Student: The target is a cupin domain from Peptoniphilaceae: MKYSVKDTSAKAHNIYESDNQVVTHLNLKAGESIPSHNSDMSVVVVIYEGEIIFTEENKDYTIKAGDIITLKPNLSHSLKALEDSKLMVIKSDLK
The starting nanobody, numbered sequentially, is: QVQLVESGGGSVQAGGSLRLSCAASGYTDSLNLFGWFRQAPGKEREGVAALRRDNGRTYYADSVKGRFTVSLDNAKNTVYLQMNSLKPEDTALYYCAADPLGTVRPLDVSSYNYWGQGTQVTVSA

Predicted structure:
Amino acid sequence: MKYSVKDTSAKAHNIYESDNQVVTHLNLKAGESIPSHNSDMSVVVVIYEGEIIFTEENKDYTIKAGDIITLKPNLSHSLKALEDSKLMVIKSDLK
Amino acid sequence: QVQLVESGGGSVQAGGSLRLSCAASGYTDSLNLFGWFRQAPGKEREGVAALRRDNGRTYYADSVKGRFTVSLDNAKNTVYLQMNSLKPEDTALYYCAADPLGTVRPLDVSSYNYWGQGTQVTVSA
């Protein structure tokens, strides 16, 4: 099945959900942030437009198109857009 | 600083109704999952209802289906829990919770990063 990003003003929206996986699109304007949080699922972040600072606990990563971030469950993280940015966040309940 | 403040708790007779409110502030545009939880004395905190902002989907514990309704006023960043046909076993401290993204387990405590202080609901027989 094909799923597409929706034309919406929301910063976050889910484009795919199942019993064990969620794909969320983030559309962040320069300077916008997602506050610190963690998840009990494994996380992959794929940025495809723009540039963000990704912070995991006490370490910052600047990422842009071509980069991904992977997180094991329960690691705290936050995001801040350095410029208008678009990314996918894939959360999976992996065993 | 995400803050969640509950209100609307109180005492009612069985069969009555209450409406709880949860006002969110700080990073509110970044919150996508909202939940209501409750904790009775001597019991663990349990999920009651949840709502996703992006598609409006709602989730309910079996014990409250058909009696409780969760809703969101986006303009006010306020989540409501309408509680109808209340029973003595609904007596608990009710908490509002929120999370920036979503999860496949919206009624689990572990899915939420931000919590309110709670509001008491007491239902007399």

Tutor: All structures and binding changes here are computed from predicted interfaces, not measured.

Student: Would swapping the starting design for the R105K+N113H variant improve binding?

Tutor: No, it's a predicted setback. In the binder's CDR3, R105 forms salt bridges with target D40 and D93, while N113 rests against target H37 and hydrogen-bonds to N38's backbone. The variant has no reliable pose, and either mutation could be responsible.

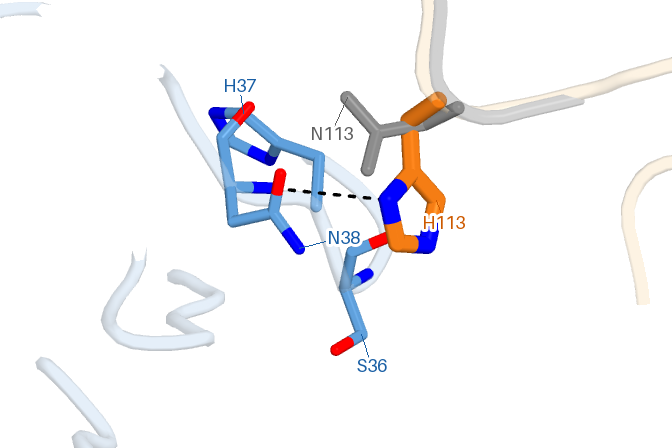
N113H near target S36, H37 and N38, with the old side chain gray, the new one orange and target residues blue. Dashes in these pictures mark polar contacts in a single prediction; the text goes by what most predictions agree on, which may be fewer bonds.

Student: Any binding penalty from P100H+N113T?

Tutor: Yes, a predicted penalty. The binder's P100, also in CDR3, sits against target I34, P35 and H37. Histidine may fit poorly there, or threonine may miss N113's hydrogen bond, but the pose is too uncertain to tell.

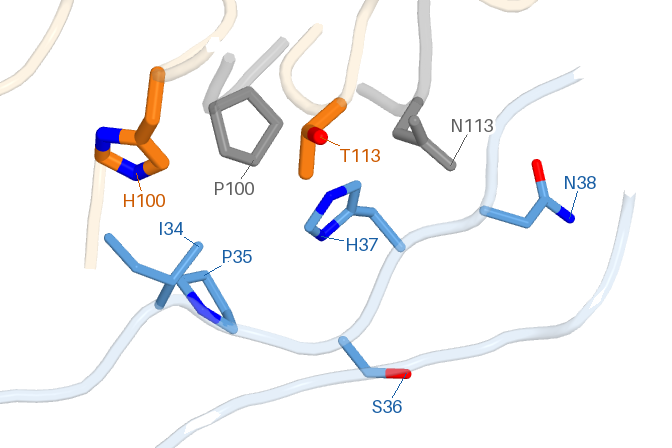
P100H+N113T beside target I34 through N38.

Student: Is S30N positive, negative or null for affinity?

Tutor: Negative, the model suggests. S30 in CDR1 hydrogen-bonds to target K11 and the backbone of S33. Asparagine gives no dependable pose, perhaps because its longer side chain cannot reproduce that geometry.

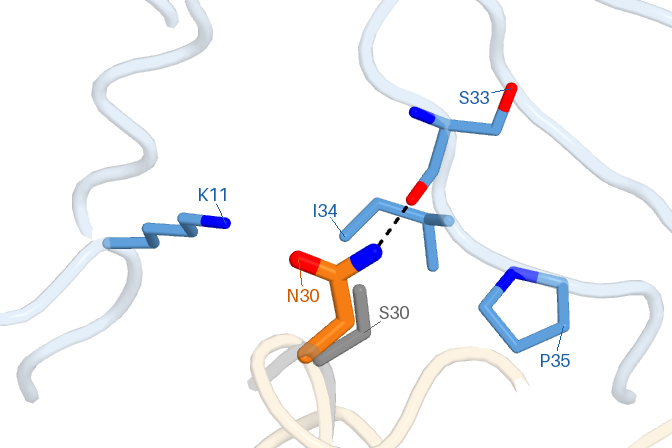
S30N near target K11, S33, I34 and P35.

Student: What's the effect of R105K alone?

Tutor: Neutral, as predicted. Lysine keeps the charge but holds neither target D40 nor D93 steadily, so those salt bridges appear dispensable. That points to N113H, or the combination, as the earlier problem.

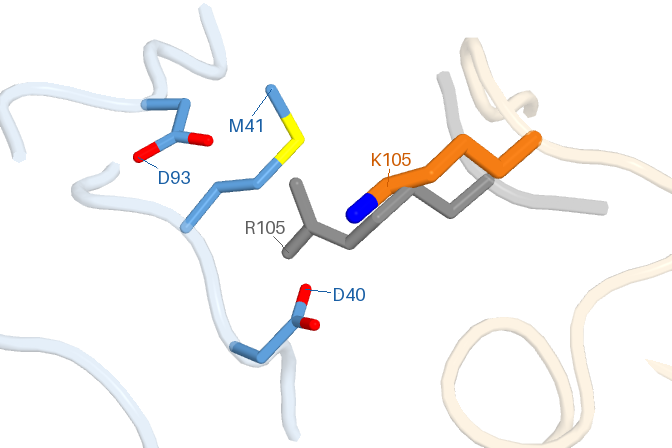
R105K near target D40, M41 and D93.

Student: Would switching to L101A+Y114I improve things?

Tutor: No, it's a large predicted setback, with no trustworthy pose. In CDR3, L101 nestles against target L26, V89 and K91, and Y114 lies on target P35. Shrinking the leucine and removing the ring plausibly sacrifices nonpolar contact, though their shares are unknown.

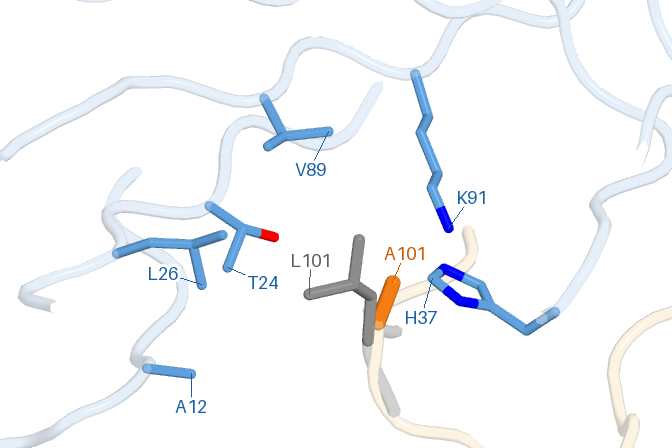
L101A among target residues including L26, V89 and K91.

Student: Any penalty from Y114F?

Tutor: None; it's a predicted bonus. Phenylalanine stays on target P35 but gives up tyrosine's hydrogen bond to the S36 backbone. The ring seems to be what matters, and the hydroxyl may not repay the cost of shedding water. This becomes the working design.

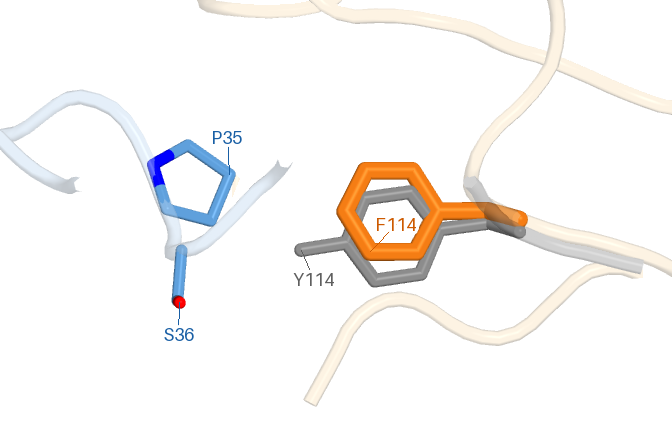
Y114F beside target P35 and S36.

Student: How would you rate D29N+S30D for affinity?

Tutor: Negative, by the prediction. Binder position 29 only grazes target K11 either way. D30 gains a salt bridge to K11 and touches P35, but loses serine's contact with I34 and its bond to the S33 backbone. That may be a poor trade, although D29N also removes a charge near K11.

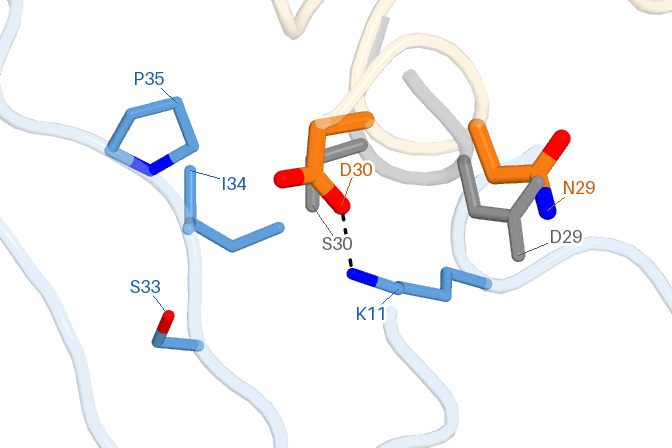
D29N+S30D near target K11, S33, I34 and P35.

Student: What does P100R do to binding?

Tutor: Its predicted effect is strongly negative. Proline fits against target I34 and H37, whereas arginine leaves no convincing pose. This site probably suits a compact residue that also stiffens the loop.

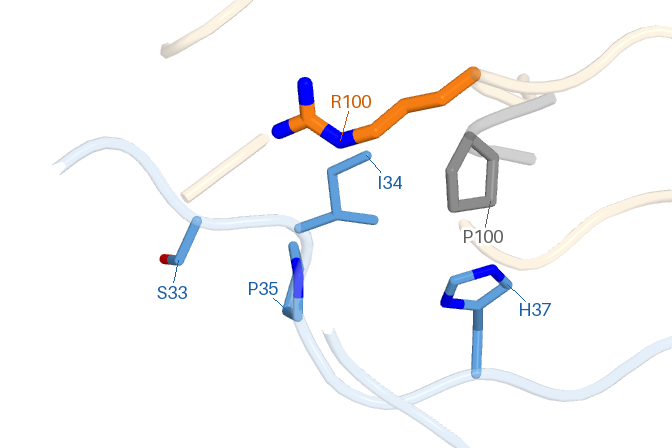
P100R near target S33, I34, P35 and H37.

Student: Would S30T+N32Q improve on the working design?

Tutor: No, it's a lateral change in the model. T30 leans on target I34 and P35 without serine's hydrogen bonds, and Q32, also in CDR1, touches target A12 as asparagine does. Threonine's added packing may offset the lost bonds.

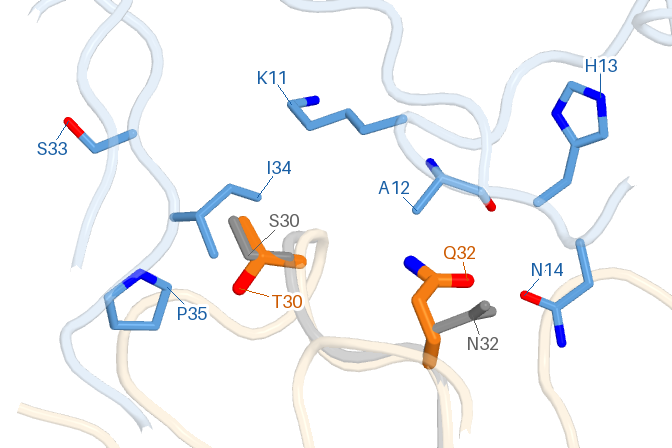
S30T+N32Q beside target K11 through N14 and S33 through P35.

Student: Any penalty from N55D?

Tutor: None predicted, and no bonus either. Neither residue at this CDR2 position makes lasting contact with the target, so the added charge apparently has no partner.

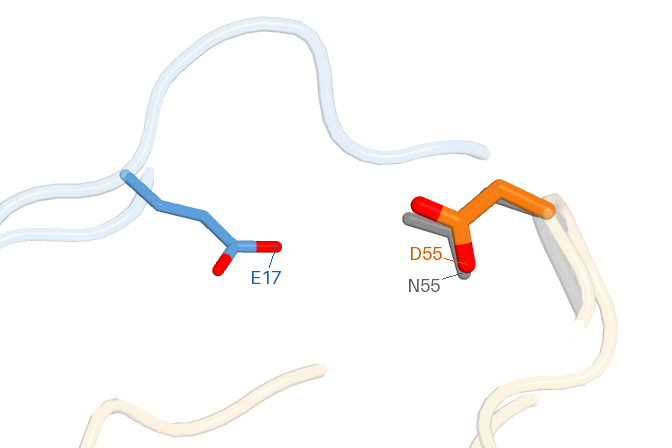
N55D with target E17.

Student: Is Y59R+V104R positive, negative or null?

Tutor: Null, in the prediction. Position 59 in CDR2 loses a faint contact with target E17. In CDR3, V104 sits against target D19, N20, Q21 and M41. Arginine trades Q21 for V22, bonds to D19's backbone and pairs with D93. However, binder R105 loses D93, and binder G102 loses its backbone hydrogen bond to target K91, so gains and losses may cancel.

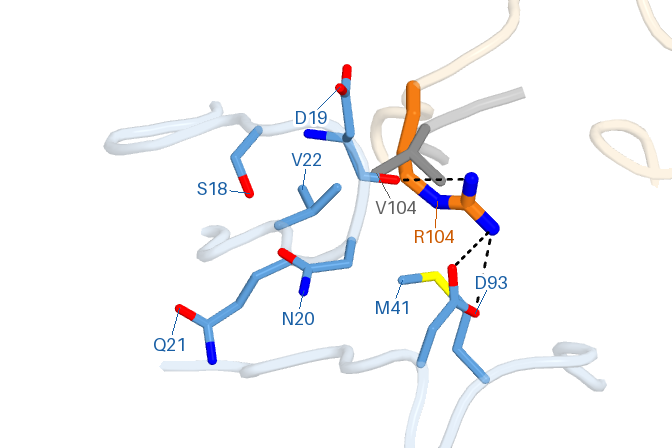
V104R near target S18 through V22, M41 and D93.

Student: And the effect of R57N+F114W?

Tutor: Computationally neutral. R57N removes a CDR2 salt bridge to target E17, while tryptophan keeps target P35 and reaches H37. The mutations could offset each other, or both could matter little.

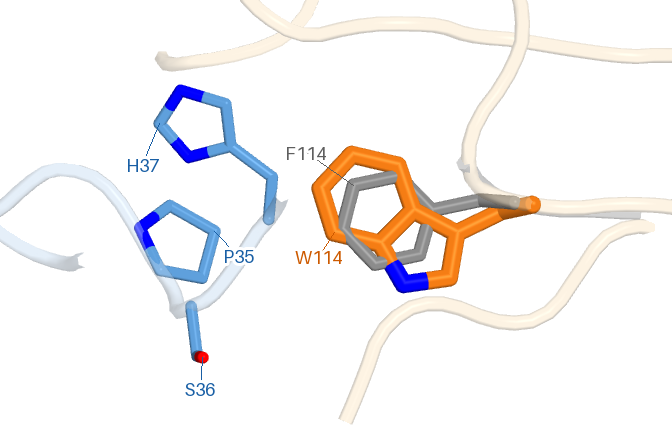
F114W beside target P35, S36 and H37.

Student: Would moving to D29A+N113D be an improvement?

Tutor: No, it's a large predicted setback, and the pose is unresolved. D29 only brushes target K11, so I suspect N113D, though it isn't isolated. Aspartate cannot donate a hydrogen bond, which asparagine may be doing at target N38's backbone.

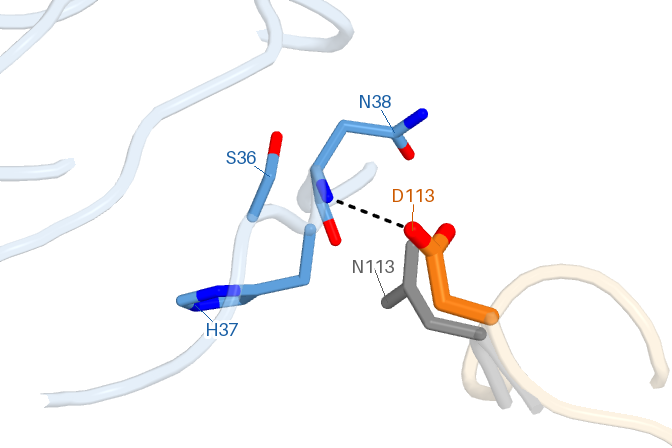
N113D near target S36, H37 and N38.

Student: Any penalty from P100Y+N113I?

Tutor: Yes, a heavy predicted penalty, again without a reliable pose. Tyrosine may crowd target I34 and H37, where proline fits, and isoleucine's side chain cannot hydrogen-bond to N38. Either could contribute.

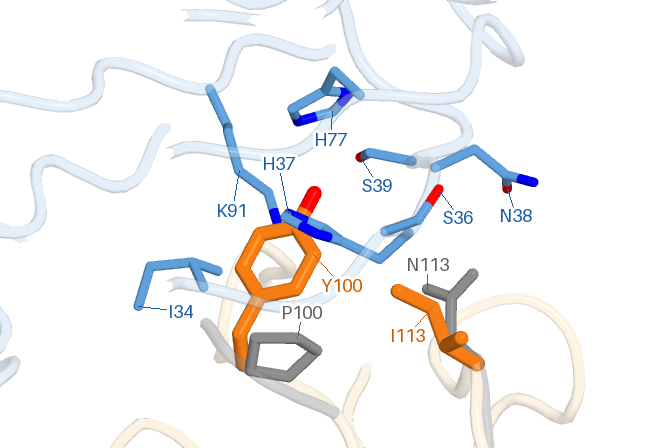
P100Y+N113I laid onto the working design's pose, near target residues including I34, H37 and N38.

Student: How does N32F+N55D rate for affinity?

Tutor: Positive, according to the model. F32 extends the contact from target A12 to N14, and binder L101 now touches target H37. D55 still has no steady partner and is neutral alone, so phenylalanine probably earns the gain by covering more of that strand. Both mutations enter the working design.

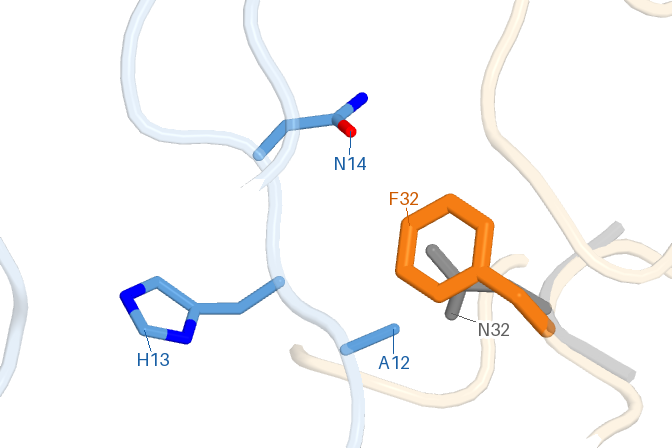
N32F against target A12, H13 and N14.

Student: What's the effect of L101M+F114I?

Tutor: Sharply negative, as modelled. Methionine keeps target L26, H37 and K91 and adds T24 and V89. Binder D29 also pairs with target K11, and binder P100 reaches target P35. Yet I114 loses hold of P35. Both variants carrying I114 fare badly, which suggests the ring matters, but both also change L101.

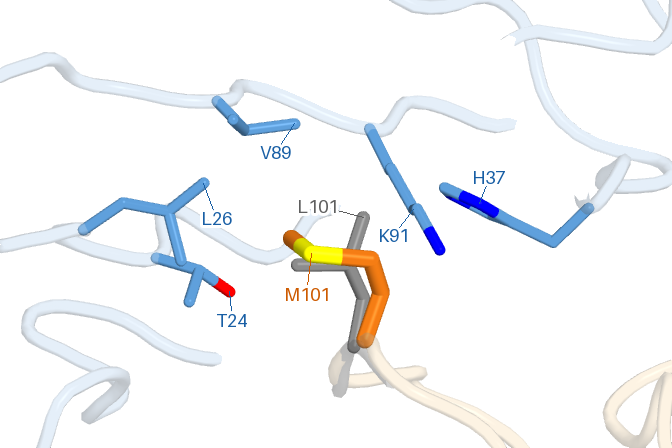
L101M among target T24, L26, H37, V89 and K91.

Student: Would swapping in T28A+R52L improve binding?

Tutor: Yes, a predicted improvement. Position 28 in CDR1 has no stable target contact either way. In CDR2, L52 gives up arginine's salt bridge to target E17 and only skims N14, while binder D54 loses its bond to N14's backbone. In exchange, binder D54 and D55 both pair with target K6, and framework V2 meets target P35. CDR2 may be settling differently, but neither mutation can be credited alone. Both join the working design.

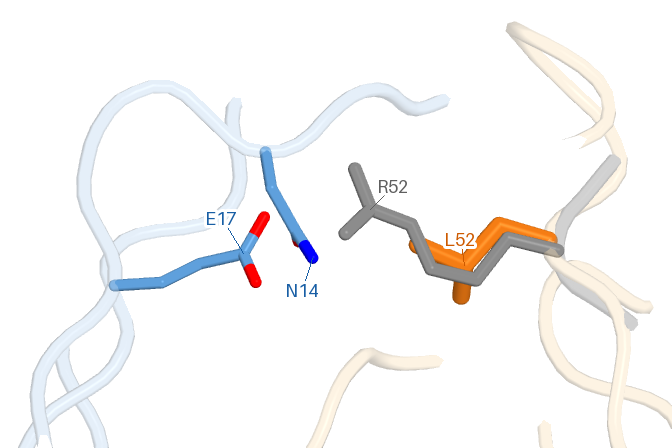
R52L near target N14 and E17.

Student: Any penalty from D54A+D108E?

Tutor: None predicted, and no bonus either. A54 loses target K6 and H13 and just grazes A10, while CDR3 position 108 still has no consistent contact. Binder R57 no longer sits near the like-charged K6, which may offset the lost salt bridge.

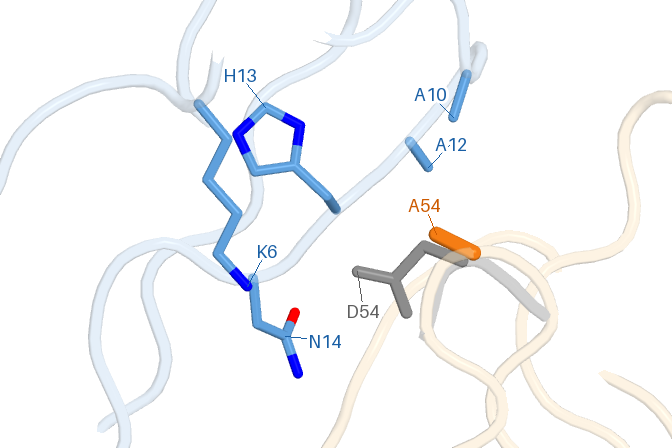
D54A near target K6, A10 and A12 through N14.

Student: Which design is best overall?

Tutor: The working design, with T28A+N32F+R52L+N55D+Y114F. It is predicted to bind far better than the start, with moderate confidence in its interface. Its sequence is: QVQLVESGGGSVQAGGSLRLSCAASGYADSLFLFGWFRQAPGKEREGVAALLRDDGRTYYADSVKGRFTVSLDNAKNTVYLQMNSLKPEDTALYYCAADPLGTVRPLDVSSYNFWGQGTQVTVSA

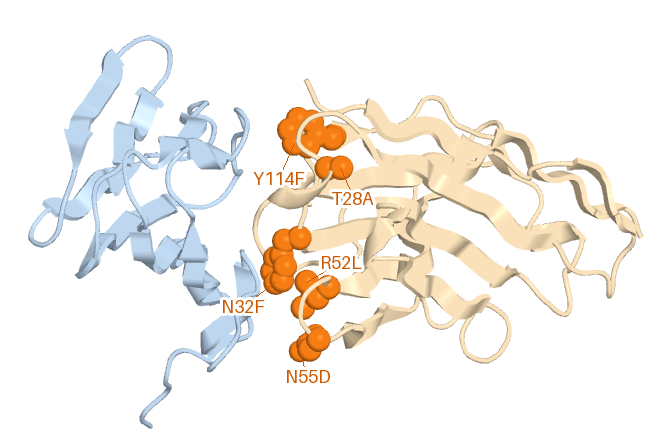
The final complex, with the target pale blue, the binder pale orange and side chains that differ from the start as orange spheres.

Student: What does this target want from a binder?

Tutor: The predictions favor well-fitted nonpolar side chains: phenylalanine at binder position 32 over target A12 through N14 and T24, proline at 100 against I34 and H37, leucine at 101 among T24, L26, H37, V89 and K91, and an aromatic ring at 114 on P35, preferably phenylalanine. They also favor serine or perhaps threonine at 30, and asparagine at 113 beside target H37 and N38.

Salt bridges seem more negotiable. The best design pairs binder D54 and D55 with target K6, R57 with E17, and R105 with D40 and D93, yet variants lacking some of these hold level.

The predictions argue against bulky residues at 100 and asparagine at 30. With less certainty, since these mutations come only in pairs, they also disfavor aspartate at 30, isoleucine at 114, and replacing L101 or N113.